# Mutating a nanobody against ribosomal protein uL22

The target was uL22, a protein of the large ribosomal subunit, from Candidatus Magasanikbacteria. The binder was a 123-residue nanobody, numbered here sequentially along its chain. All structures and binding effects below were computed and would need testing in the laboratory.

Target sequence: MKTAARLKTVRMSVRKVRLVADMVRGMNALEAVTRLQFLRRDAAEPIAKLIQSAVANAEHNHKAEPEKLWISSISADNAGFLKRFRPRAMGRAAEIHKHMAHINLELTDEPKTAKK

Starting nanobody: QVQLQESGGGLVQAGGSLRLSCTTSGLLFSVYNHSWFRQAPGEEREFVGAIGGIDGSTDYADSVKGRFTISRDNAKNTFYLQMNSLKTEDTAVYYCAAGLRESARSVEEYRYWGQGTQVTVSS

Predicted structure:
């Protein structure tokens, strides 16, 4: 069984998300959540919550055994940016971009096999 | 095998305090969300409060806000319900529960349940 989850429009850059995503790819899902609870990175909490939610959905919708689920895929997409401006000299403002990301997750309970 | 066991129930006077404990085994305790429910005779099981596993956030039913506090001790795989300023309407069987859904207030969101402990508040 495979199940997918997506977290749209996280207010952080794709690069920050990818650093944490790379750490948990291929891990047992619940073990990944445990590890993320001790990680001092901004992306750790959103990713941990996404994994937990996906495990809960798999359990509810597919009667999956939570302990057997692992992260077969996790990725981040560019979600654009929010335009903001910061006051400068009188009558002026500078435009700044606050980048955002989408996080894609796939869980499966299929046995891991050695990749060829 | 997952087991949840409540303790600390009993008889207490109105205005008094009581602390319930729920000890768990067979779960990755820090990952699961934990909650307390209660059931008075002839009533449906009612949400009391919950604590999130990941962020430790708490949620309380309006009827107990300011009087009840949920806490946890991950080292002991135990979470607690501190009940202060108890009222006779708090009399019920209290159940602990565990599930993976965040911010869940309904019984259907929790997979694992304790057997219950009686709390009786006398006037």
């Amino acid at each position: 069984m495979k199940t997918a989850a997506r977290l749209k429009t996280v207010r952080m850059s794709v690069r920050k998300v990818r650093l944490v995503a790379d750490m948990v790819r291929g891990m047992n899902a619940l073990e990944a959540v445990t590890r993320l609870q001790f990680l001092r990175r901004d992306a750790a909490e959103p990713i941990a919550k996404l994994i937990q939610s996906a495990v809960a959905n798999a359990e509810h919708n597919h009667k999956a055994e939570p302990e057997k689920l692992w992260i077969s895929s996790i990725s981040a997409d560019n979600a654009g940016f929010l335009k903001r401006f910061r006051p400068r000299a009188m009558g002026r403002a500078a435009e700044i971009h606050k980048h955002m990301a989408h996080i894609n997750l796939e869980l499966t309970d299929e046995p891991k096999t050695a990749k060829k | 095998q997952v087991q949840l066991q409540e303790s600390g129930g009993g008889l207490v006077q109105a205005g008094g305090s009581l602390r319930l404990s729920c000890t768990t085994s067979g779960l990755l305790f820090s990952v699961y969300n934990h909650s307390w429910f209660r059931q008075a005779p002839g009533e449906e099981r009612e949400f009391v409060g919950a604590i999130g596993g990941i962020d430790g956030s708490t949620d309380y039913a309006d009827s107990v806000k300011g009087r009840f506090t949920i806490s946890r001790d991950n080292a002991k795989n135990t979470f607690y319900l501190q009940m202060n300023s108890l009222k006779t309407e708090d009399t019920a069987v209290y159940y602990c529960a565990a599930g993976l859904r965040e911010s869940a207030r309904s019984v259907e969101e929790y997979r694992y349940w304790g057997q219950g402990t009686q709390v009786t508040v006398s006037s």

The site was a largely helical surface. The nanobody's CDR1 loop lay against target Leu30, Val33, Gln37 and Gln52, while CDR2 reached Val33, Gln37, Ala48, Lys49 and Gln52. CDR3 met target Lys49, Val55, Ala56, Asn57, Glu59 and Pro66. Each mutant was made from the running best and compared with it. Residues belong to the binder unless identified as the target's.

## G53T + E102D

Gly53 in CDR2 made a backbone hydrogen bond to target Gln37, and Glu102 in CDR3 formed a salt bridge with target Lys49. The double mutant ranked better and became the running best.

Thr53 only grazed target Gln37, and Asp102 had no lasting contact. CDR1 rearranged: Leu27 and Val31 replaced Leu28 against target Leu30, and the Ser30 side chain switched its hydrogen bond from target Gln37 to Thr34. This repacking may have outweighed the lost bonds, although neither mutation could be credited alone.

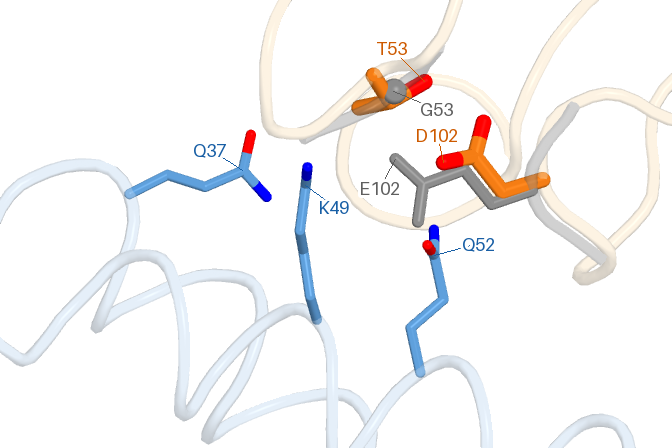
G53T and E102D near target Gln37, Lys49 and Gln52, with old side chains gray, new ones orange and target residues blue. The close-ups each come from a single predicted structure, whose polar contacts are dashed; a bond that most other predictions lack is treated as absent in the text.

## T53G + A104G

Thr53 brushed target Gln37, while Ala104 in CDR3 made no steady contact. The mutant ranked far worse and was discarded.

No reliable binding pose emerged. Glycines may have loosened both loops, but the starting design had accommodated Gly53, so that mutation alone was not an obvious explanation.

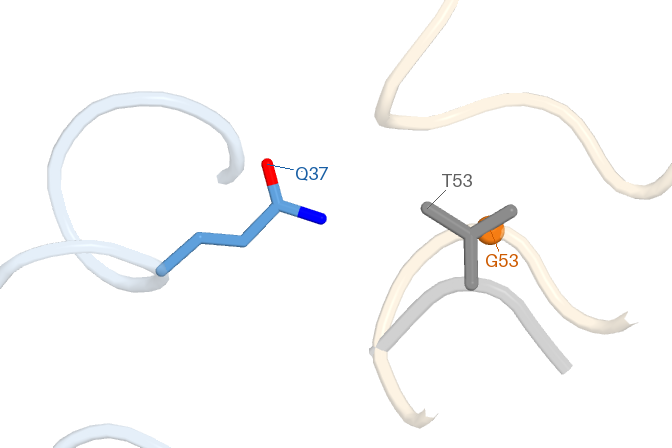
T53G beside target Gln37.

## I54L

Ile54 in CDR2 packed against target Val33, Ala48, Lys49 and Gln52. Replacing it with leucine was predicted to be deleterious, and isoleucine stayed.

Leu54 kept those partners and added target Gln37, but Asn33 lost a hydrogen bond to target Gln52. The two isomers branch at different carbons, so shape probably mattered as well as hydrophobicity.

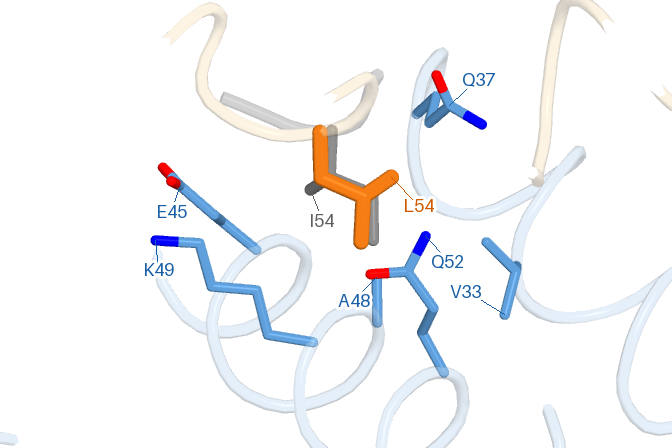
I54L among target Val33, Gln37, Ala48, Lys49 and Gln52.

## L27S + I54N + R101K

Leu27 touched target Leu30, and Ile54 occupied the patch around target Ala48. Arg101 in CDR3 rested on target Ala56 and hydrogen-bonded to target Asn57. This combination ranked far worse and was dropped.

The complex could not be modelled with confidence. Making two hydrophobic contacts polar was a plausible cause, but the lysine could also have contributed.

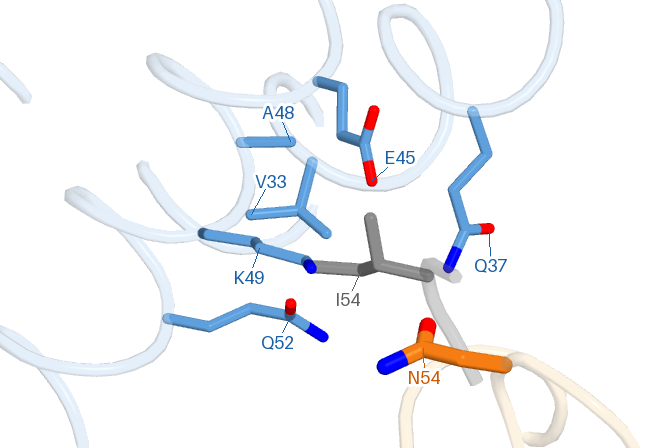
I54N among target Val33, Ala48, Lys49 and Gln52.

## V31I + R111K

Val31 in CDR1 packed on target Leu30 and Val33, with its backbone bonded to target Gln52. Arg111 in CDR3 formed a salt bridge with target Glu59. The pair ranked worse, leaving the running best unchanged.

Both new residues preserved these interactions, but Leu27 left target Leu30 and Ile54 left target Val33. The larger Ile31 may have crowded its neighbors, though its effect was not separated from that of Lys111.

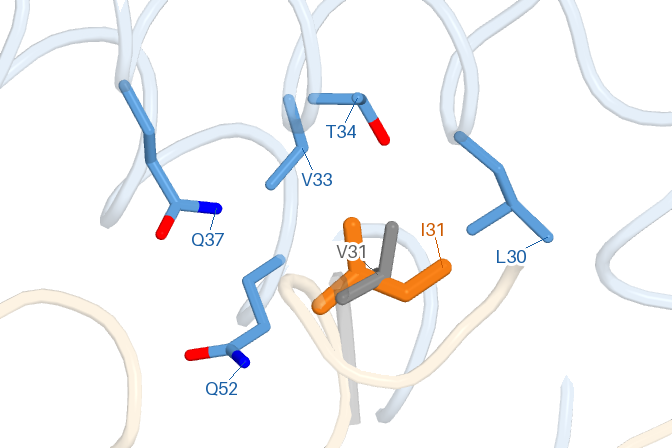
V31I near target Leu30, Val33 and Gln52.

## R101K + R111F

Arg101 contacted target Ala56 and Asn57, while Arg111 paired with target Glu59. Replacing both was predicted to be strongly deleterious, and neither mutation was kept.

Lys101 still packed on target Ala56 but lost the hydrogen bond, perhaps for lack of arginine's reach and broad guanidinium group. Phe111 lay against target Glu59 without a charge to complement it. A new salt bridge between Asp102 and target Lys49 apparently could not compensate.

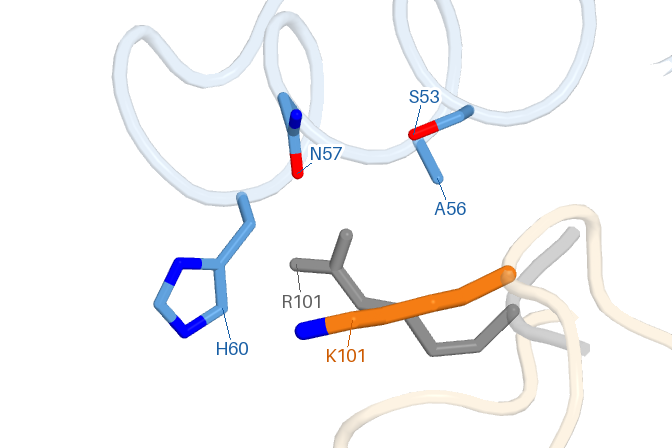
R101K near target Ser53, Ala56, Asn57 and His60.

## V31A

Val31 sat against target Leu30 and Val33 and bonded through its backbone to target Gln52. Shortening it to alanine was predicted to be beneficial, and this mutant became the running best.

Ala31 retained those interactions. Leu28 and Tyr32 now packed on target Leu30 in place of Leu27, and Tyr32 gained a hydrogen bond to target Glu67. The smaller side chain probably let the surrounding loop settle more favorably.

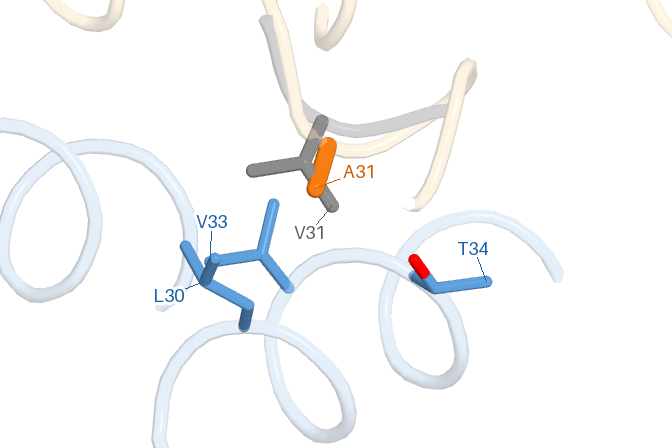
V31A near target Leu30, Val33 and Thr34.

## L28F + Y110F + R111K

Leu28 touched target Leu30, Tyr110 had no steady partner, and Arg111 paired with target Glu59. The triple mutant ranked better, and all three mutations were carried forward.

Phe28 spread across target Asn28, Leu30, Glu31 and Glu67. Lys111 maintained the salt bridge, while Phe110 remained without a stable contact. New hydrogen bonds joined Thr53 to target Gln37 and Tyr112 to target Glu67. The broad aromatic ring at 28 offered a plausible explanation, but it was not tested alone.

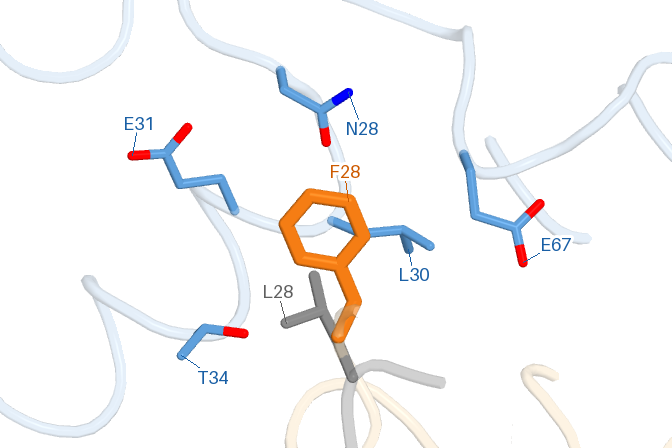
L28F against target Asn28, Leu30, Glu31 and Glu67.

## D55F + R101I

Asp55 in CDR2 formed a salt bridge with target Lys49, despite lying near the like-charged target Glu45. Arg101 contacted target Ala56 and Asn57. The mutant ranked far worse and was set aside.

Phe55 packed on target Leu36, Gln37, Ala44, Glu45 and Ala48, while Ile101 scarcely reached target Ala56. Ile54 gained contact with target Gln37 and lost Val33, and the side-chain hydrogen bonds of Ser30 and Thr53 disappeared. The added packing seemingly did not repay the loss of polar interactions.

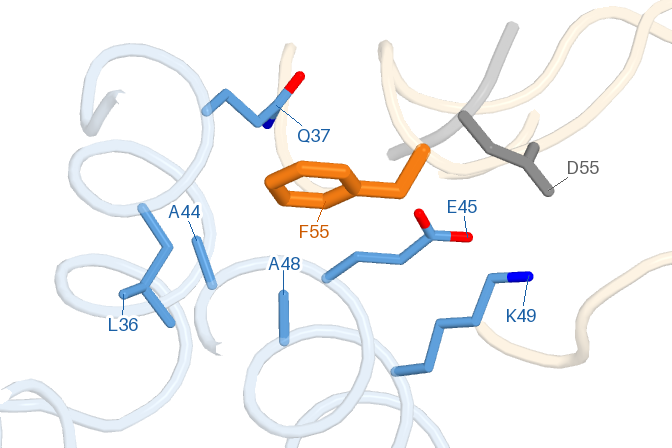
D55F near target Leu36, Gln37, Glu45, Ala48 and Lys49.

## N33D + I54P + L100E

Asn33 hydrogen-bonded to target Gln52, and Ile54 packed around target Ala48. Leu100 in CDR3 covered target Gln52, Val55, Ala56 and Pro66. Together, the mutations were predicted to be strongly deleterious and were rejected.

No dependable pose was found. Glutamate would put a charge on a mostly nonpolar patch, aspartate cannot donate a side-chain hydrogen bond, and proline could distort CDR2. Any of these might have been responsible.

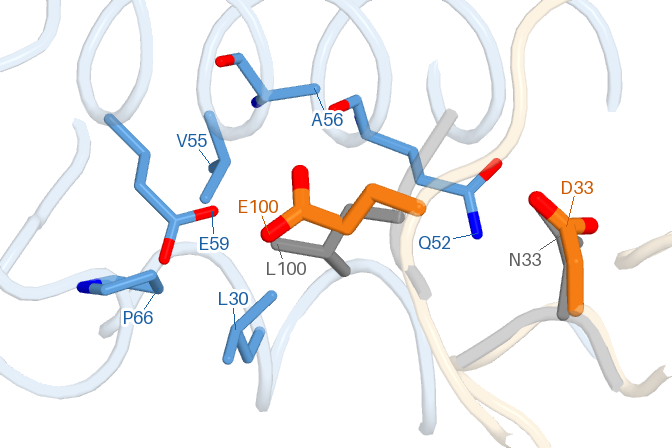
L100E and N33D, overlaid on the earlier design's pose, near target Gln52, Val55, Ala56 and Pro66.

## F28Y + A31G + L100D

Phe28 and Ala31 both packed on target Leu30 and nearby residues, while Leu100 covered the patch around target Val55. This mutant ranked far worse, so the running best stood.

Its placement on the target was uncertain. As with Glu100, burying an acidic group may have been costly, but the added hydroxyl at 28 and the lost methyl at 31 were also possible causes.

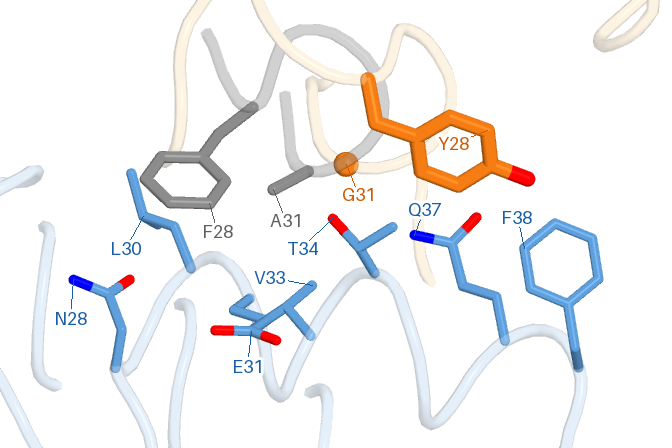
F28Y and A31G, superimposed on the earlier design's pose, near target Asn28, Leu30, Glu31 and Val33.

## N33I

Asn33 in CDR1 hydrogen-bonded to target Gln52. With isoleucine there, the design ranked far worse, and asparagine was retained.

Ile33 packed against target Gln52 but could not bond to its amide. Around target Gln37, Ser30 gained a hydrogen bond and Thr53 exchanged its side-chain bond for a backbone one. Leaving the target's Gln52 amide without its partner was the likely cost.

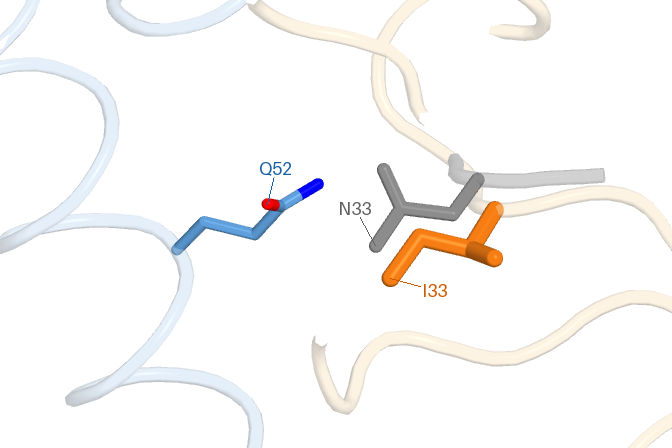
N33I beside target Gln52.

## T53V

Thr53 now hydrogen-bonded to target Gln37. Valine was predicted to be neutral, and the running best kept threonine.

Val53 made only glancing contact with target Gln37 and Gln52. Because valine resembles threonine in shape but has no hydroxyl, the result suggested that this hydrogen bond contributed little.

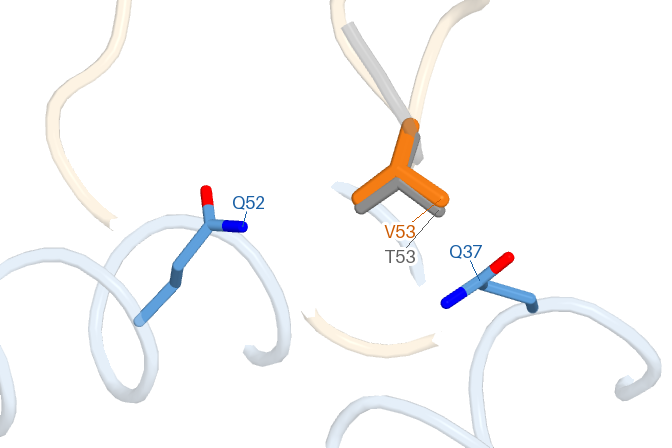
T53V near target Gln37 and Gln52.

## I54L + R101T + Y112T

Ile54 packed on target Val33, Glu45, Ala48, Lys49 and Gln52. Arg101 bonded to target Asn57, and Tyr112 to target Glu67. The combination ranked far worse and went no further.

Leu54 touched only target Gln37, Ala48 and Lys49. Thr101 hardly met target Ala56, and Thr112 had no persistent contact; both were probably too short to make the former bonds. Ser30 and Thr53 also lost hydrogen bonds, so the damage appeared widespread.

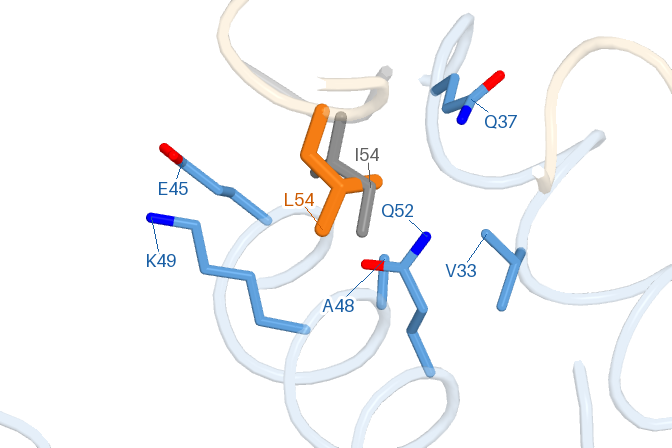
I54L among target Val33, Gln37, Glu45, Ala48, Lys49 and Gln52.

## T53L

Thr53 made its hydrogen bond to target Gln37. Leucine was predicted to be strongly deleterious and was not adopted.

Leu53 packed on target Gln37, while neighboring Ile54 lost target Val33. Since valine had been tolerated, the missing hydroxyl was an unlikely explanation. More probably, the longer side chain disturbed the seating of CDR2.

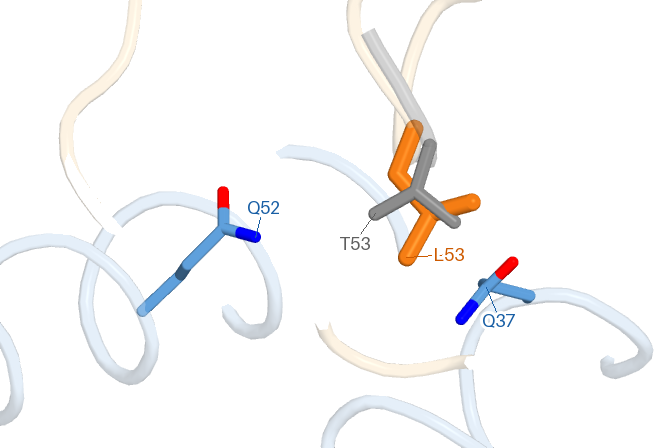
T53L near target Gln37 and Gln52.

## L27I + F28Q + I54T

Leu27 touched target Glu67, Phe28 covered the area around target Leu30, and Ile54 filled the patch around target Ala48. The mutant ranked far worse and was abandoned.

Ile27 made no steady contact, Gln28 kept only target Leu30, and Thr54 kept only target Ala48. Asn33 also lost its bond to target Gln52. Reduced packing in both CDR1 and CDR2 probably explained the decline.

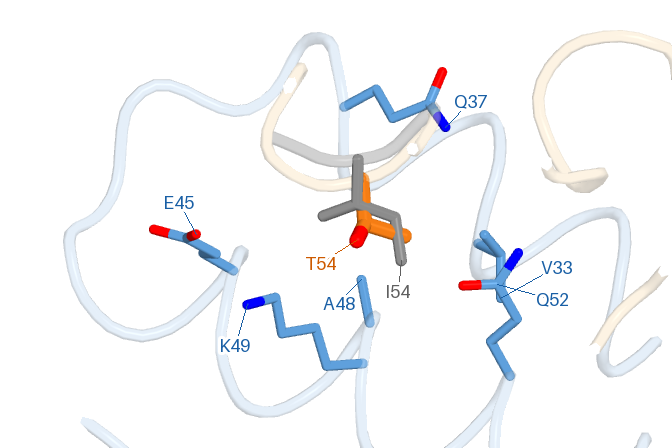
I54T among target Val33, Ala48, Lys49 and Gln52.

## A31V

Ala31 packed on target Leu30 and Val33, with a backbone bond to target Gln52. The return to valine ranked worse, so alanine remained.

Val31 kept the backbone bond and target Val33 but traded target Leu30 for Thr34. Tyr32 lost target Leu30, Phe28 lost target Asn28, and the Ser30 side chain switched from target Thr34 to Gln37. This agreed with V31A in suggesting that space here was tight.

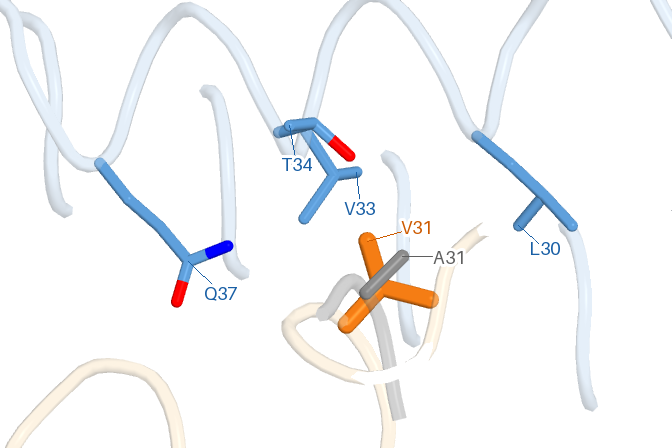
A31V near target Leu30, Val33, Thr34 and Gln37.

## I54Q

Ile54 contacted target Val33, Glu45, Ala48, Lys49 and Gln52. Glutamine was predicted to be strongly deleterious and was discarded.

Gln54 touched only target Lys49. Asn33 lost its bond to target Gln52, Leu100 lost target Val55, and Ser30 again changed partners. A flexible, polar side chain apparently could not replace isoleucine's compact hydrocarbon surface.

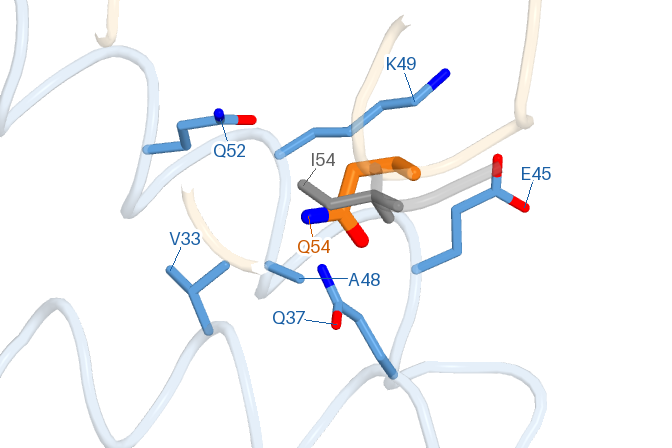
I54Q among target Val33, Glu45, Ala48, Lys49 and Gln52.

## The final design and the target's preferences

The best design overall carried L28F + V31A + G53T + E102D + Y110F + R111K. It ranked far better than the starting nanobody, and its interface was predicted with confidence.

Final nanobody: QVQLQESGGGLVQAGGSLRLSCTTSGLFFSAYNHSWFRQAPGEEREFVGAIGTIDGSTDYADSVKGRFTISRDNAKNTFYLQMNSLKTEDTAVYYCAAGLRDSARSVEEFKYWGQGTQVTVSS

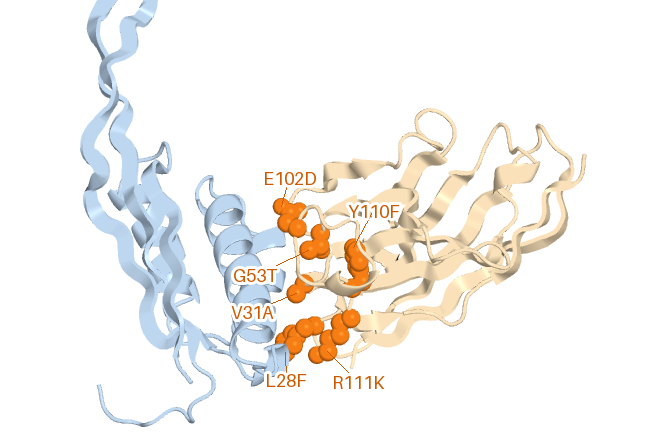
The final complex, with the target pale blue, the binder pale orange and side chains that differ from the start shown as orange spheres.

Single mutations gave the clearest guidance. The predictions favored isoleucine at binder position 54, against target Val33, Ala48 and Lys49, over both leucine and glutamine. They favored a small alanine at 31, beside target Leu30 and Val33, and a hydrogen-bonding asparagine at 33, facing target Gln52. At 53, compact threonine or valine suited the space by target Gln37.

Evidence elsewhere came from combined mutations and was less certain. The favored design placed an aromatic Phe28 over target Leu30 and a hydrophobic Leu100 on target Val55, Ala56 and Pro66. Its polar contacts joined Asp55 to target Lys49, Arg101 to target Asn57, Tyr32 and Tyr112 to target Glu67, and a positive side chain at 111 to target Glu59.

The predictions argued against extra bulk at 31 or 53, polar residues at 54 and, more tentatively, acidic residues at 100. They also disfavored trading the polar contacts of Asn33, and probably those of Asp55, Arg101 and position 111, for nonpolar packing.